User: The target is small nuclear ribonucleoprotein E.

Target sequence: MASTKVQRIMTQPINLIFRFLQSKARIQIWLFEQKDLRIEGRITGFDEYMNLVLDEAEEVSIKKNTRKPLGRILLKGDNITLMMNTGK

Starting nanobody, numbered sequentially: QVQLQESGGGLVQAGGSLRLSCVASGRIDDDFLNVWFRQAPGKERKFVAAIGGSTIHYAESVKGRFTISRDNAKNTVHLQMNSLKPEDTAVYYCHSFDESTEAEYWGKGTQVTVSS

Structure prediction before any mutation:
């Protein structure tokens, strides 16, 4: 039987997402079943289902080495496989 | 180690108000992210409101009705809940995340029941 007193060692997803929102970090997002196209942008909002509002968003093609401006978008949380800080 | 204790839950009529409090046994300050979660029966636990430093974020379902605040001197986080609806019925959990150590702490929860 699991103890409810055990301190959790894993970061809850909201803790990372909030950190990105708070820092205004530009993040790169990898998409489910998509190996070429990635999304970059700044998180300006999210909901209880981890859908994200991204501002200054760009669609990035790794193979073509191109960027397409998208502006402000909603990204469904179930399409996200990875998020990383670009350092910008 | 930080221990969290919620209080202020109860039964309230729709349209009413409740104020939840979460008292920490240790220091909580601007290096902590504090989150209220709620969990309705048979549902996943979902965030309600978060406060970290001066940054505050709310779930869409509670914007304009709920207000999160933190009193660092008393190591207490509050959730003011106004215009309550039956769909706000849930166990509400206090969560603290120490950004410096990445440690996470949970309270045991407080029941909020909103009757129509």
């Amino acid at each position: 039987m699991a103890s409810t007193k055990v301190q959790r060692i894993m970061t809850q997803p909201i803790n990372l997402i909030f950190r990105f929102l708070q820092s205004k970090a530009r993040i790169q997002i990898w998409l489910f079943e998509q190996k070429d196209l990635r999304i970059e942008g700044r998180i300006t909002g999210f909901d209880e289902y981890m859908n994200l509002v991204l501002d200054e968003a760009e669609e990035v093609s790794i193979k073509k080495n191109t960027r397409k401006p998208l502006g402000r978008i909603l990204l469904k949380g179930d399409n996200i496989t990875l998020m990383m800080n670009t350092g910008k | 180690q930080v221990q969290l204790q919620e209080s202020g839950g109860g039964l309230v009529q729709a349209g009413g108000s409740l104020r939840l409090s979460c008292v920490a046994s240790g220091r909580i300050d601007d290096d902590f992210l504090n989150v209220w979660f709620r969990q309705a029966p048979g549902k996943e636990r979902k965030f309600v409101a978060a406060i970290g430093g001066s940054t505050i974020h709310y779930a869409e379902s509670v914007k304009g009705r709920f207000t999160i605040s933190r009193d660092n001197a008393k190591n207490t986080v509050h959730l003011q809940m106004n215009s309550l609806k039956p769909e706000d019925t849930a166990v509400y959990y206090c969560h603290s995340f120490d950004e410096s150590t990445e440690a996470e702490y949970w309270g045991k929860g407080t029941q909020v029941t909103v009757s129509s």

Expert: The structures and their effects on binding are all predictions and may be mistaken.

User: What does swapping the binder's His57 to Tyr, in CDR2, do?

Expert: Predicted binding is weaker. Like histidine, tyrosine rests against the target's Phe18, Gly45 and Phe46 and hydrogen-bonds to the Phe46 backbone. The losses come in CDR3, where Glu104 gives up its contact with target Thr11 and its bond to the Gln12 backbone. The larger ring may shift the binder slightly. The starting design remains the baseline.

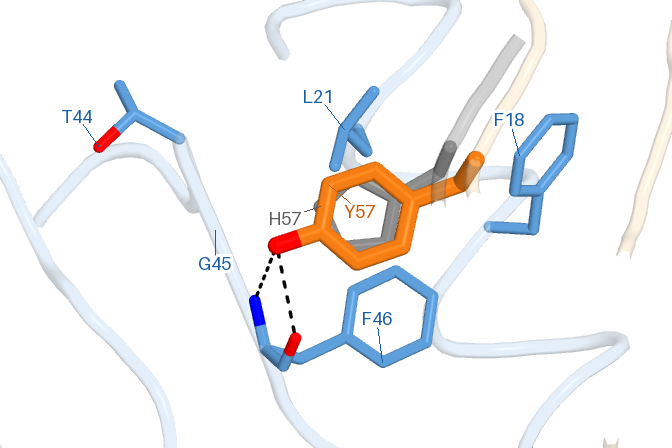
His57 to Tyr near target Phe18, Gly45 and Phe46, with the old side chain gray, the new one orange and target residues blue. Here and below, any dashes link polar atoms that lie close in one sampled model; the discussion ignores those that don't recur across predictions.

User: What about Glu99 to Ile with Glu102 to Asn, both in CDR3?

Expert: This candidate ranks lower. Both glutamates form salt bridges with the target's Arg19, and neither replacement is charged. No reliable binding pose emerges, plausibly because both partners for that arginine go at once.

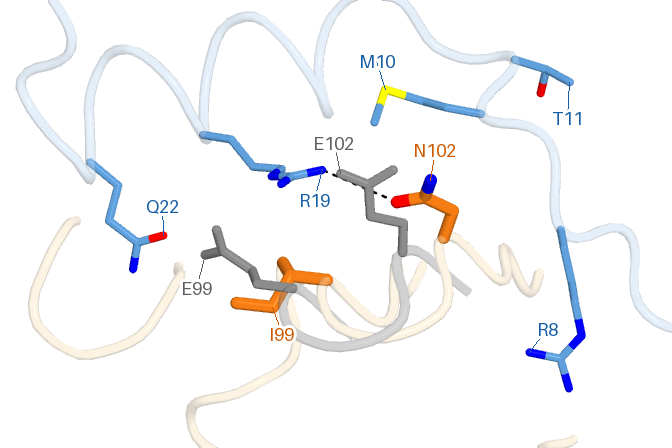
Glu99 to Ile and Glu102 to Asn, with target Met10, Arg19 and Gln22.

User: And Leu33 to Gly, Ala59 to Tyr and Tyr105 to His?

Expert: Together they are expected to hurt badly, leaving no dependable pose. In the baseline, Leu33 of CDR1 lies against target Asn15 and Phe18, Ala59 of CDR2 meets target Glu48, and Tyr105 of CDR3 makes no lasting contact. Glycine might leave a hollow and tyrosine might crowd Glu48, but the effects cannot be separated.

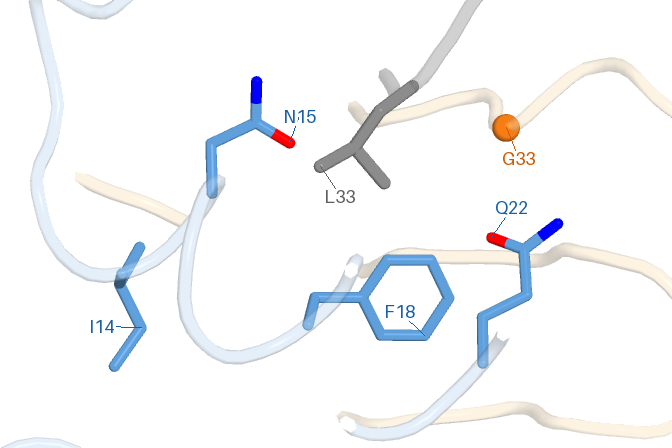
Leu33 to Gly, beside target Ile14, Asn15 and Phe18.

User: How do Thr55 to Pro and Ala59 to Leu fare in CDR2?

Expert: Predicted binding is much weaker, and the binder's placement becomes uncertain. Thr55 normally touches the target's Phe18, and proline could distort that stretch of loop. Leucine also adds bulk where the small Ala59 meets target Glu48. Either could be responsible.

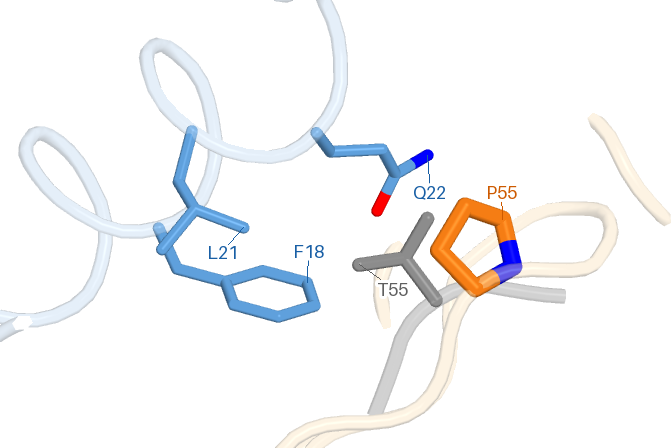
Thr55 to Pro, near target Phe18, Leu21 and Gln22.

User: Suppose we combine Ile51 to Val, His57 to Asn and Glu102 to Asn.

Expert: That ranks higher, and all three swaps enter the baseline. Asn57 keeps the hydrogen bond to the target's Phe46 backbone while trading contacts with Phe18 and Gly45 for Leu21, which the binder's Thr55 now reaches too. Position 51 only grazes target Phe18 either way.

There are costs: both salt bridges to target Arg19 go, as do binder Glu104's bond to Asn15 and binder Phe47's contact with Asp47. A closer fit of CDR2 against the target helix may outweigh them, though no single swap can take the credit.

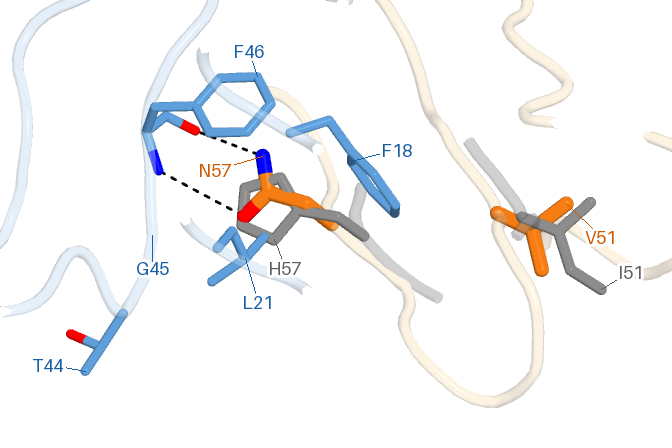
His57 to Asn and Ile51 to Val, with target Phe18, Leu21 and Phe46.

User: From there, what about Leu33 to Tyr, Thr55 to Leu and Asn57 to Gln?

Expert: The candidate ranks far lower and has no trustworthy pose. All three side chains grow, in a region where the originals fit against target Phe18, Leu21 and their neighbors. Crowding is a reasonable guess, and glutamine's extra carbon could misplace the amide that bonds to the target's Phe46 backbone.

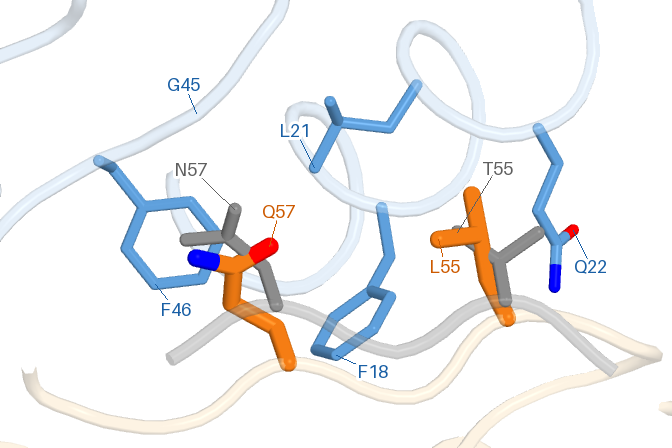
Asn57 to Gln and Thr55 to Leu, near target Phe18, Leu21, Gln22 and Phe46.

User: What happens with Ile56 to Leu and Glu99 to Ile?

Expert: Predicted binding is far weaker. Before and after, CDR2 position 56 just brushes target Phe18, and position 99 just brushes Arg19 and Gln22. Elsewhere, Asn57 gains target Phe18, while Thr55 loses Leu21 and the binder's Phe47 loses Glu48. Removing a negative charge near Arg19 may matter, but the contacts do not explain so large a drop.

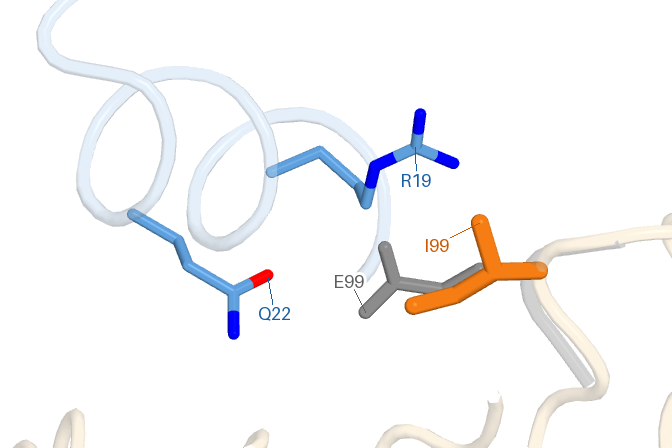
Glu99 to Ile, with target Arg19 and Gln22.

User: And Gly53 to Trp alone, in CDR2?

Expert: It is expected to hurt. Glycine hardly reaches the target's Gln22, whereas tryptophan lies against it and bonds to it through the backbone. Asn57 also gains target Phe18, and Glu99 regains its salt bridge to Arg19. However, Gly52 loses its own backbone bond to Gln22, so that bond merely moves along the loop. Perhaps the loop needs glycine's flexibility more than added contact.

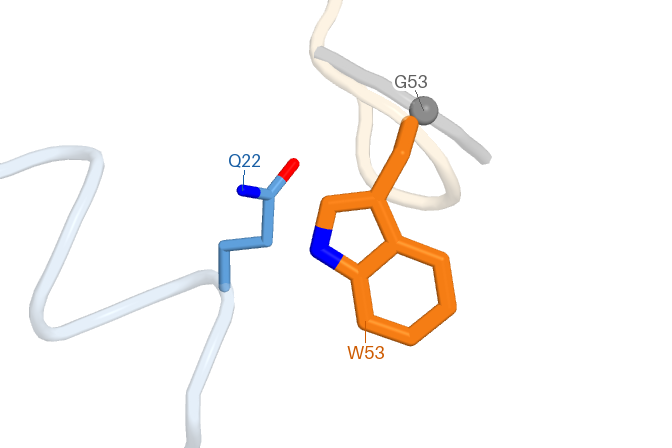
Gly53 to Trp, beside target Gln22.

User: How about Leu33 to Val, Ala103 to Trp and Glu104 to Asn?

Expert: This set ranks lower. Valine keeps target Phe18 but falls short of Asn15, and Trp103 only skims Arg8, much as alanine skimmed Ile9. In this baseline, Glu104 lies along target Met10 and Thr11 and bonds to their backbone; asparagine bonds to Asn15 instead. The binder's Trp106 also loses target Gln12. Although Val35 gains target Ile14 and Glu99 bridges to Arg19, the looser hold on the target's N-terminal loop may count for more.

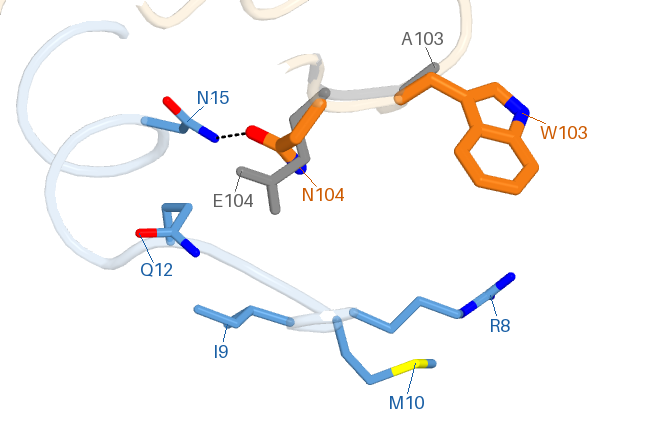
Glu104 to Asn and Ala103 to Trp near target Arg8, Met10 and Asn15, with the old binder overlaid on the new pose.

User: What do Val35 to Tyr, Asn57 to Pro and Thr101 to Val do?

Expert: They are expected to hurt greatly, and no convincing pose remains. Proline has no hydrogen-bond donor to replace Asn57's link to the target's Phe46 backbone. Tyrosine may be too big where Val35 of CDR1 lightly meets target Ile14. Thr101 of CDR3 has no consistent contact to lose, making it a less obvious suspect.

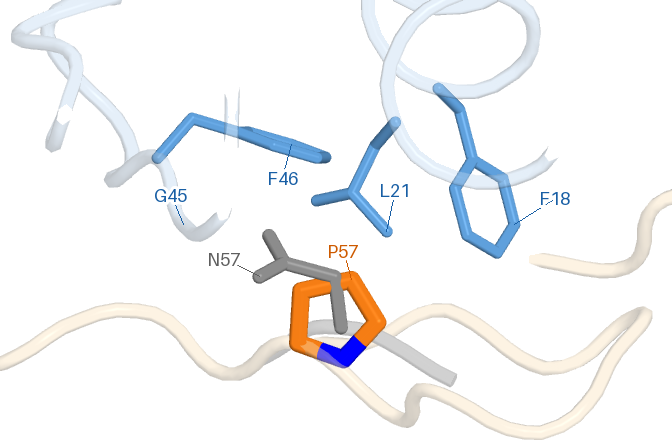
Asn57 to Pro, with target Phe18, Leu21 and Phe46.

User: What about Phe32 to Arg with Leu33 to His, in CDR1?

Expert: Predicted binding is stronger, and both swaps join the baseline. His33 keeps leucine's contacts with target Asn15 and Phe18 and adds a hydrogen bond to Asn15. A compact polar ring seems suited to a spot between an amide and an aromatic side chain. Neither residue at position 32 holds a steady contact, though an indirect contribution from arginine remains possible.

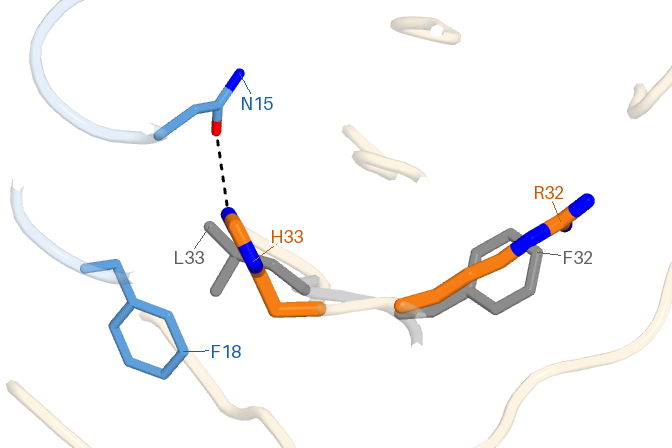
Leu33 to His and Phe32 to Arg near target Asn15 and Phe18, with the old binder overlaid on the new pose.

User: Does Phe97 to Leu, in CDR3, change anything?

Expert: It ranks about the same, so Phe97 stays. Leucine preserves the contact with target Asn15 and adds Met10. Meanwhile, His33 leaves target Asn15 to touch Arg19 and bond with Gln22, and Asn57 picks up Phe18. The gains and losses appear to cancel, suggesting that position 97 need not be aromatic.

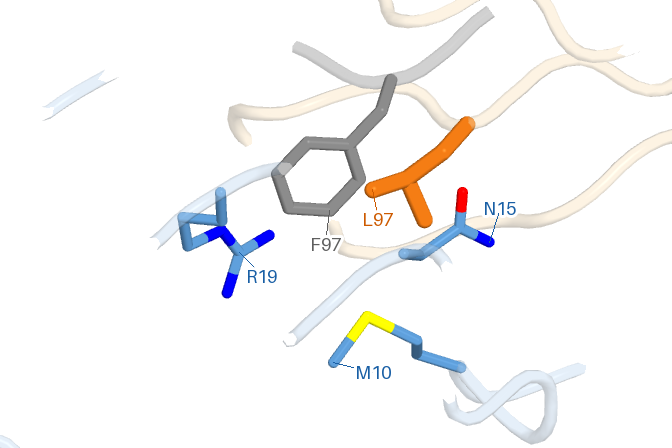
Phe97 to Leu, among target Met10, Asn15 and Arg19.

User: And Asn57 to Asp, Tyr58 to Arg and Phe97 to Tyr?

Expert: This candidate ranks much lower, with no settled pose. Aspartate has asparagine's shape but cannot donate a hydrogen bond, and its charge would sit near the target's nonpolar Leu21 and Phe46. That is one possible cause. The other swaps put a charge where Tyr58 of CDR2 grazes target Phe46, and a hydroxyl on the ring beside Asn15.

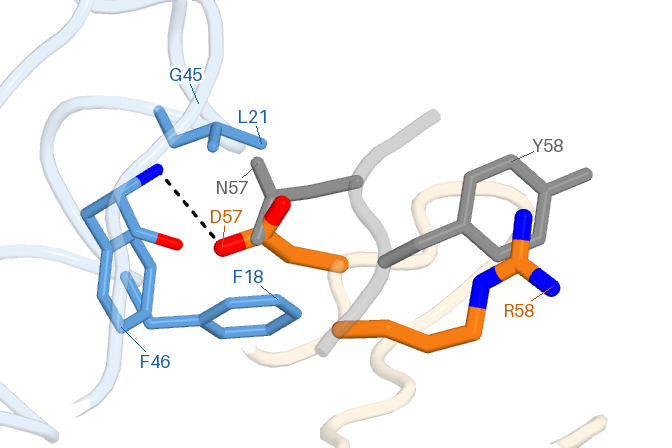
Asn57 to Asp and Tyr58 to Arg, near target Leu21 and Phe46.

User: What does Glu99 to Asp do by itself?

Expert: It is expected to help, and Asp99 is carried into the baseline. Glutamate only rests against the target's Arg19 at this stage, whereas aspartate forms a salt bridge with it. The charge is unchanged, so the shorter side chain probably positions its carboxylate better.

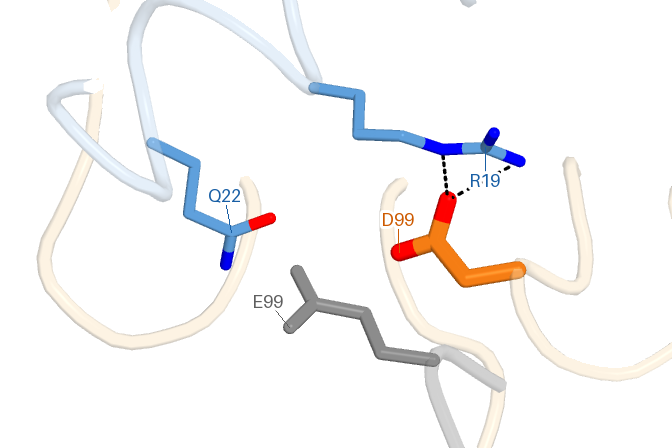
Glu99 to Asp, with target Arg19 and Gln22.

User: How does Asn57 to Ile with Tyr58 to Glu compare?

Expert: Predicted binding is much weaker. Isoleucine touches target Phe18, Phe46 and Asp47, but loses Leu21 and the bond to the Phe46 backbone. Glu58 lacks even tyrosine's light touch on Phe46. The binder's Phe37 loses target Ile14, its Phe47 loses Phe46, and Gly52 loses its bond to Gln22, suggesting that the whole face sits less well.

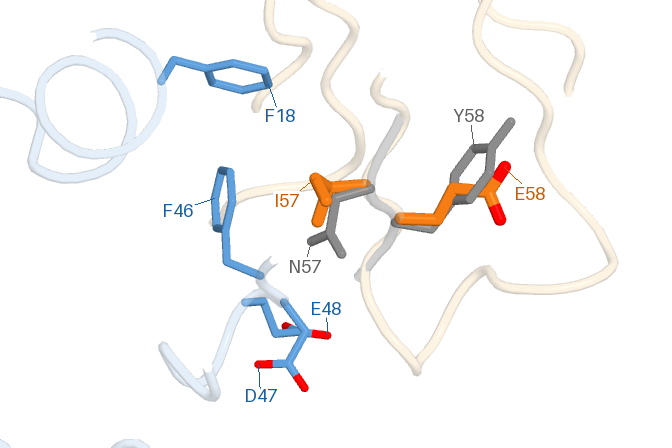
Asn57 to Ile and Tyr58 to Glu near target Phe18, Phe46 and Asp47, with the old binder overlaid on the new pose.

User: What about Gly52 to Lys with Asn57 to His?

Expert: The pair ranks far lower. Lysine lies against target Phe18 and Gln22 but forfeits glycine's backbone bond to Gln22. Histidine keeps asparagine's contacts and adds target Phe18 and Gly45. Binder Phe37 shifts from target Ile14 to Gln12, binder Phe47 loses Glu48, and Thr55 loses Leu21. Since the starting design accommodates His57, lysine may be prying the loop away, though its effect is not isolated.

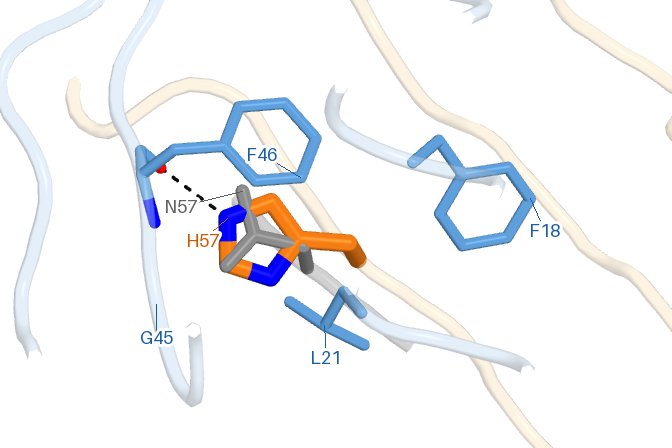
Asn57 to His, with target Phe18, Leu21, Gly45 and Phe46.

User: And Gly52 to Phe with Ala59 to Met?

Expert: These are expected to hurt severely, and the binder has no credible pose. Both add bulk where small residues approach the target, Gly52 at Gln22 and Ala59 at Glu48. Every candidate enlarging either position ranks far lower, which suggests little spare room, although each includes other swaps.

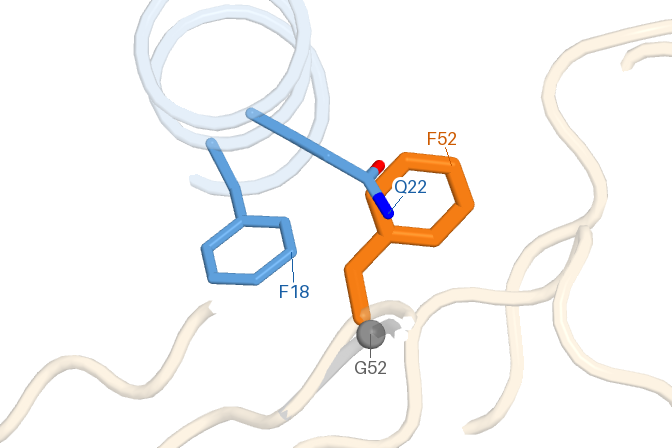
Gly52 to Phe near target Phe18 and Gln22, with the variant overlaid on the earlier design's pose.

User: Which design is best overall?

Expert: It is the one carrying Phe32 to Arg, Leu33 to His, Ile51 to Val, His57 to Asn, Glu99 to Asp and Glu102 to Asn. It ranks far higher than the start, with moderate confidence in its predicted interface.

Final sequence: QVQLQESGGGLVQAGGSLRLSCVASGRIDDDRHNVWFRQAPGKERKFVAAVGGSTINYAESVKGRFTISRDNAKNTVHLQMNSLKPEDTAVYYCHSFDDSTNAEYWGKGTQVTVSS

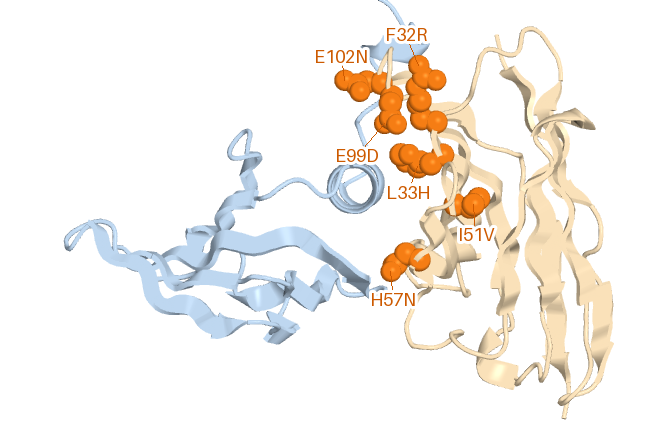
The final complex, with the target pale blue, the binder pale orange and side chains that differ from the start as orange spheres.

User: What does this target want from a binder?

Expert: The predictions favor nonpolar contact along the target's helix from Ile14 to Gln22 and its strand at Phe46, with well-placed polar partners around it. The binder's framework Phe37 and Phe47 cover target Ile14, with Phe47 also reaching Phe46, while compact Ala50 and Thr55 meet Phe18. Position 57 appears to suit a small, neutral hydrogen-bond donor such as asparagine, facing the target's Phe46 backbone.

Target Asn15 takes hydrogen bonds from the binder's His33, His95 and Glu104, beside a nonpolar Phe or Leu at 97. Target Arg19 favors a short acidic residue at 99, supported by a hydrogen bond from Asn102. The binder's Glu104 and Trp106 hold the target loop from Met10 to Gln12, and Glu60 and Ser61 bond to target Glu48.

The predictions argue against tyrosine at 57 and tryptophan at 53. Less certainly, because the evidence comes from combined swaps, they disfavor bulk at 52 and 59, proline in CDR2, losing the donor at 57, shortening Glu104 and removing the negative charge at 99.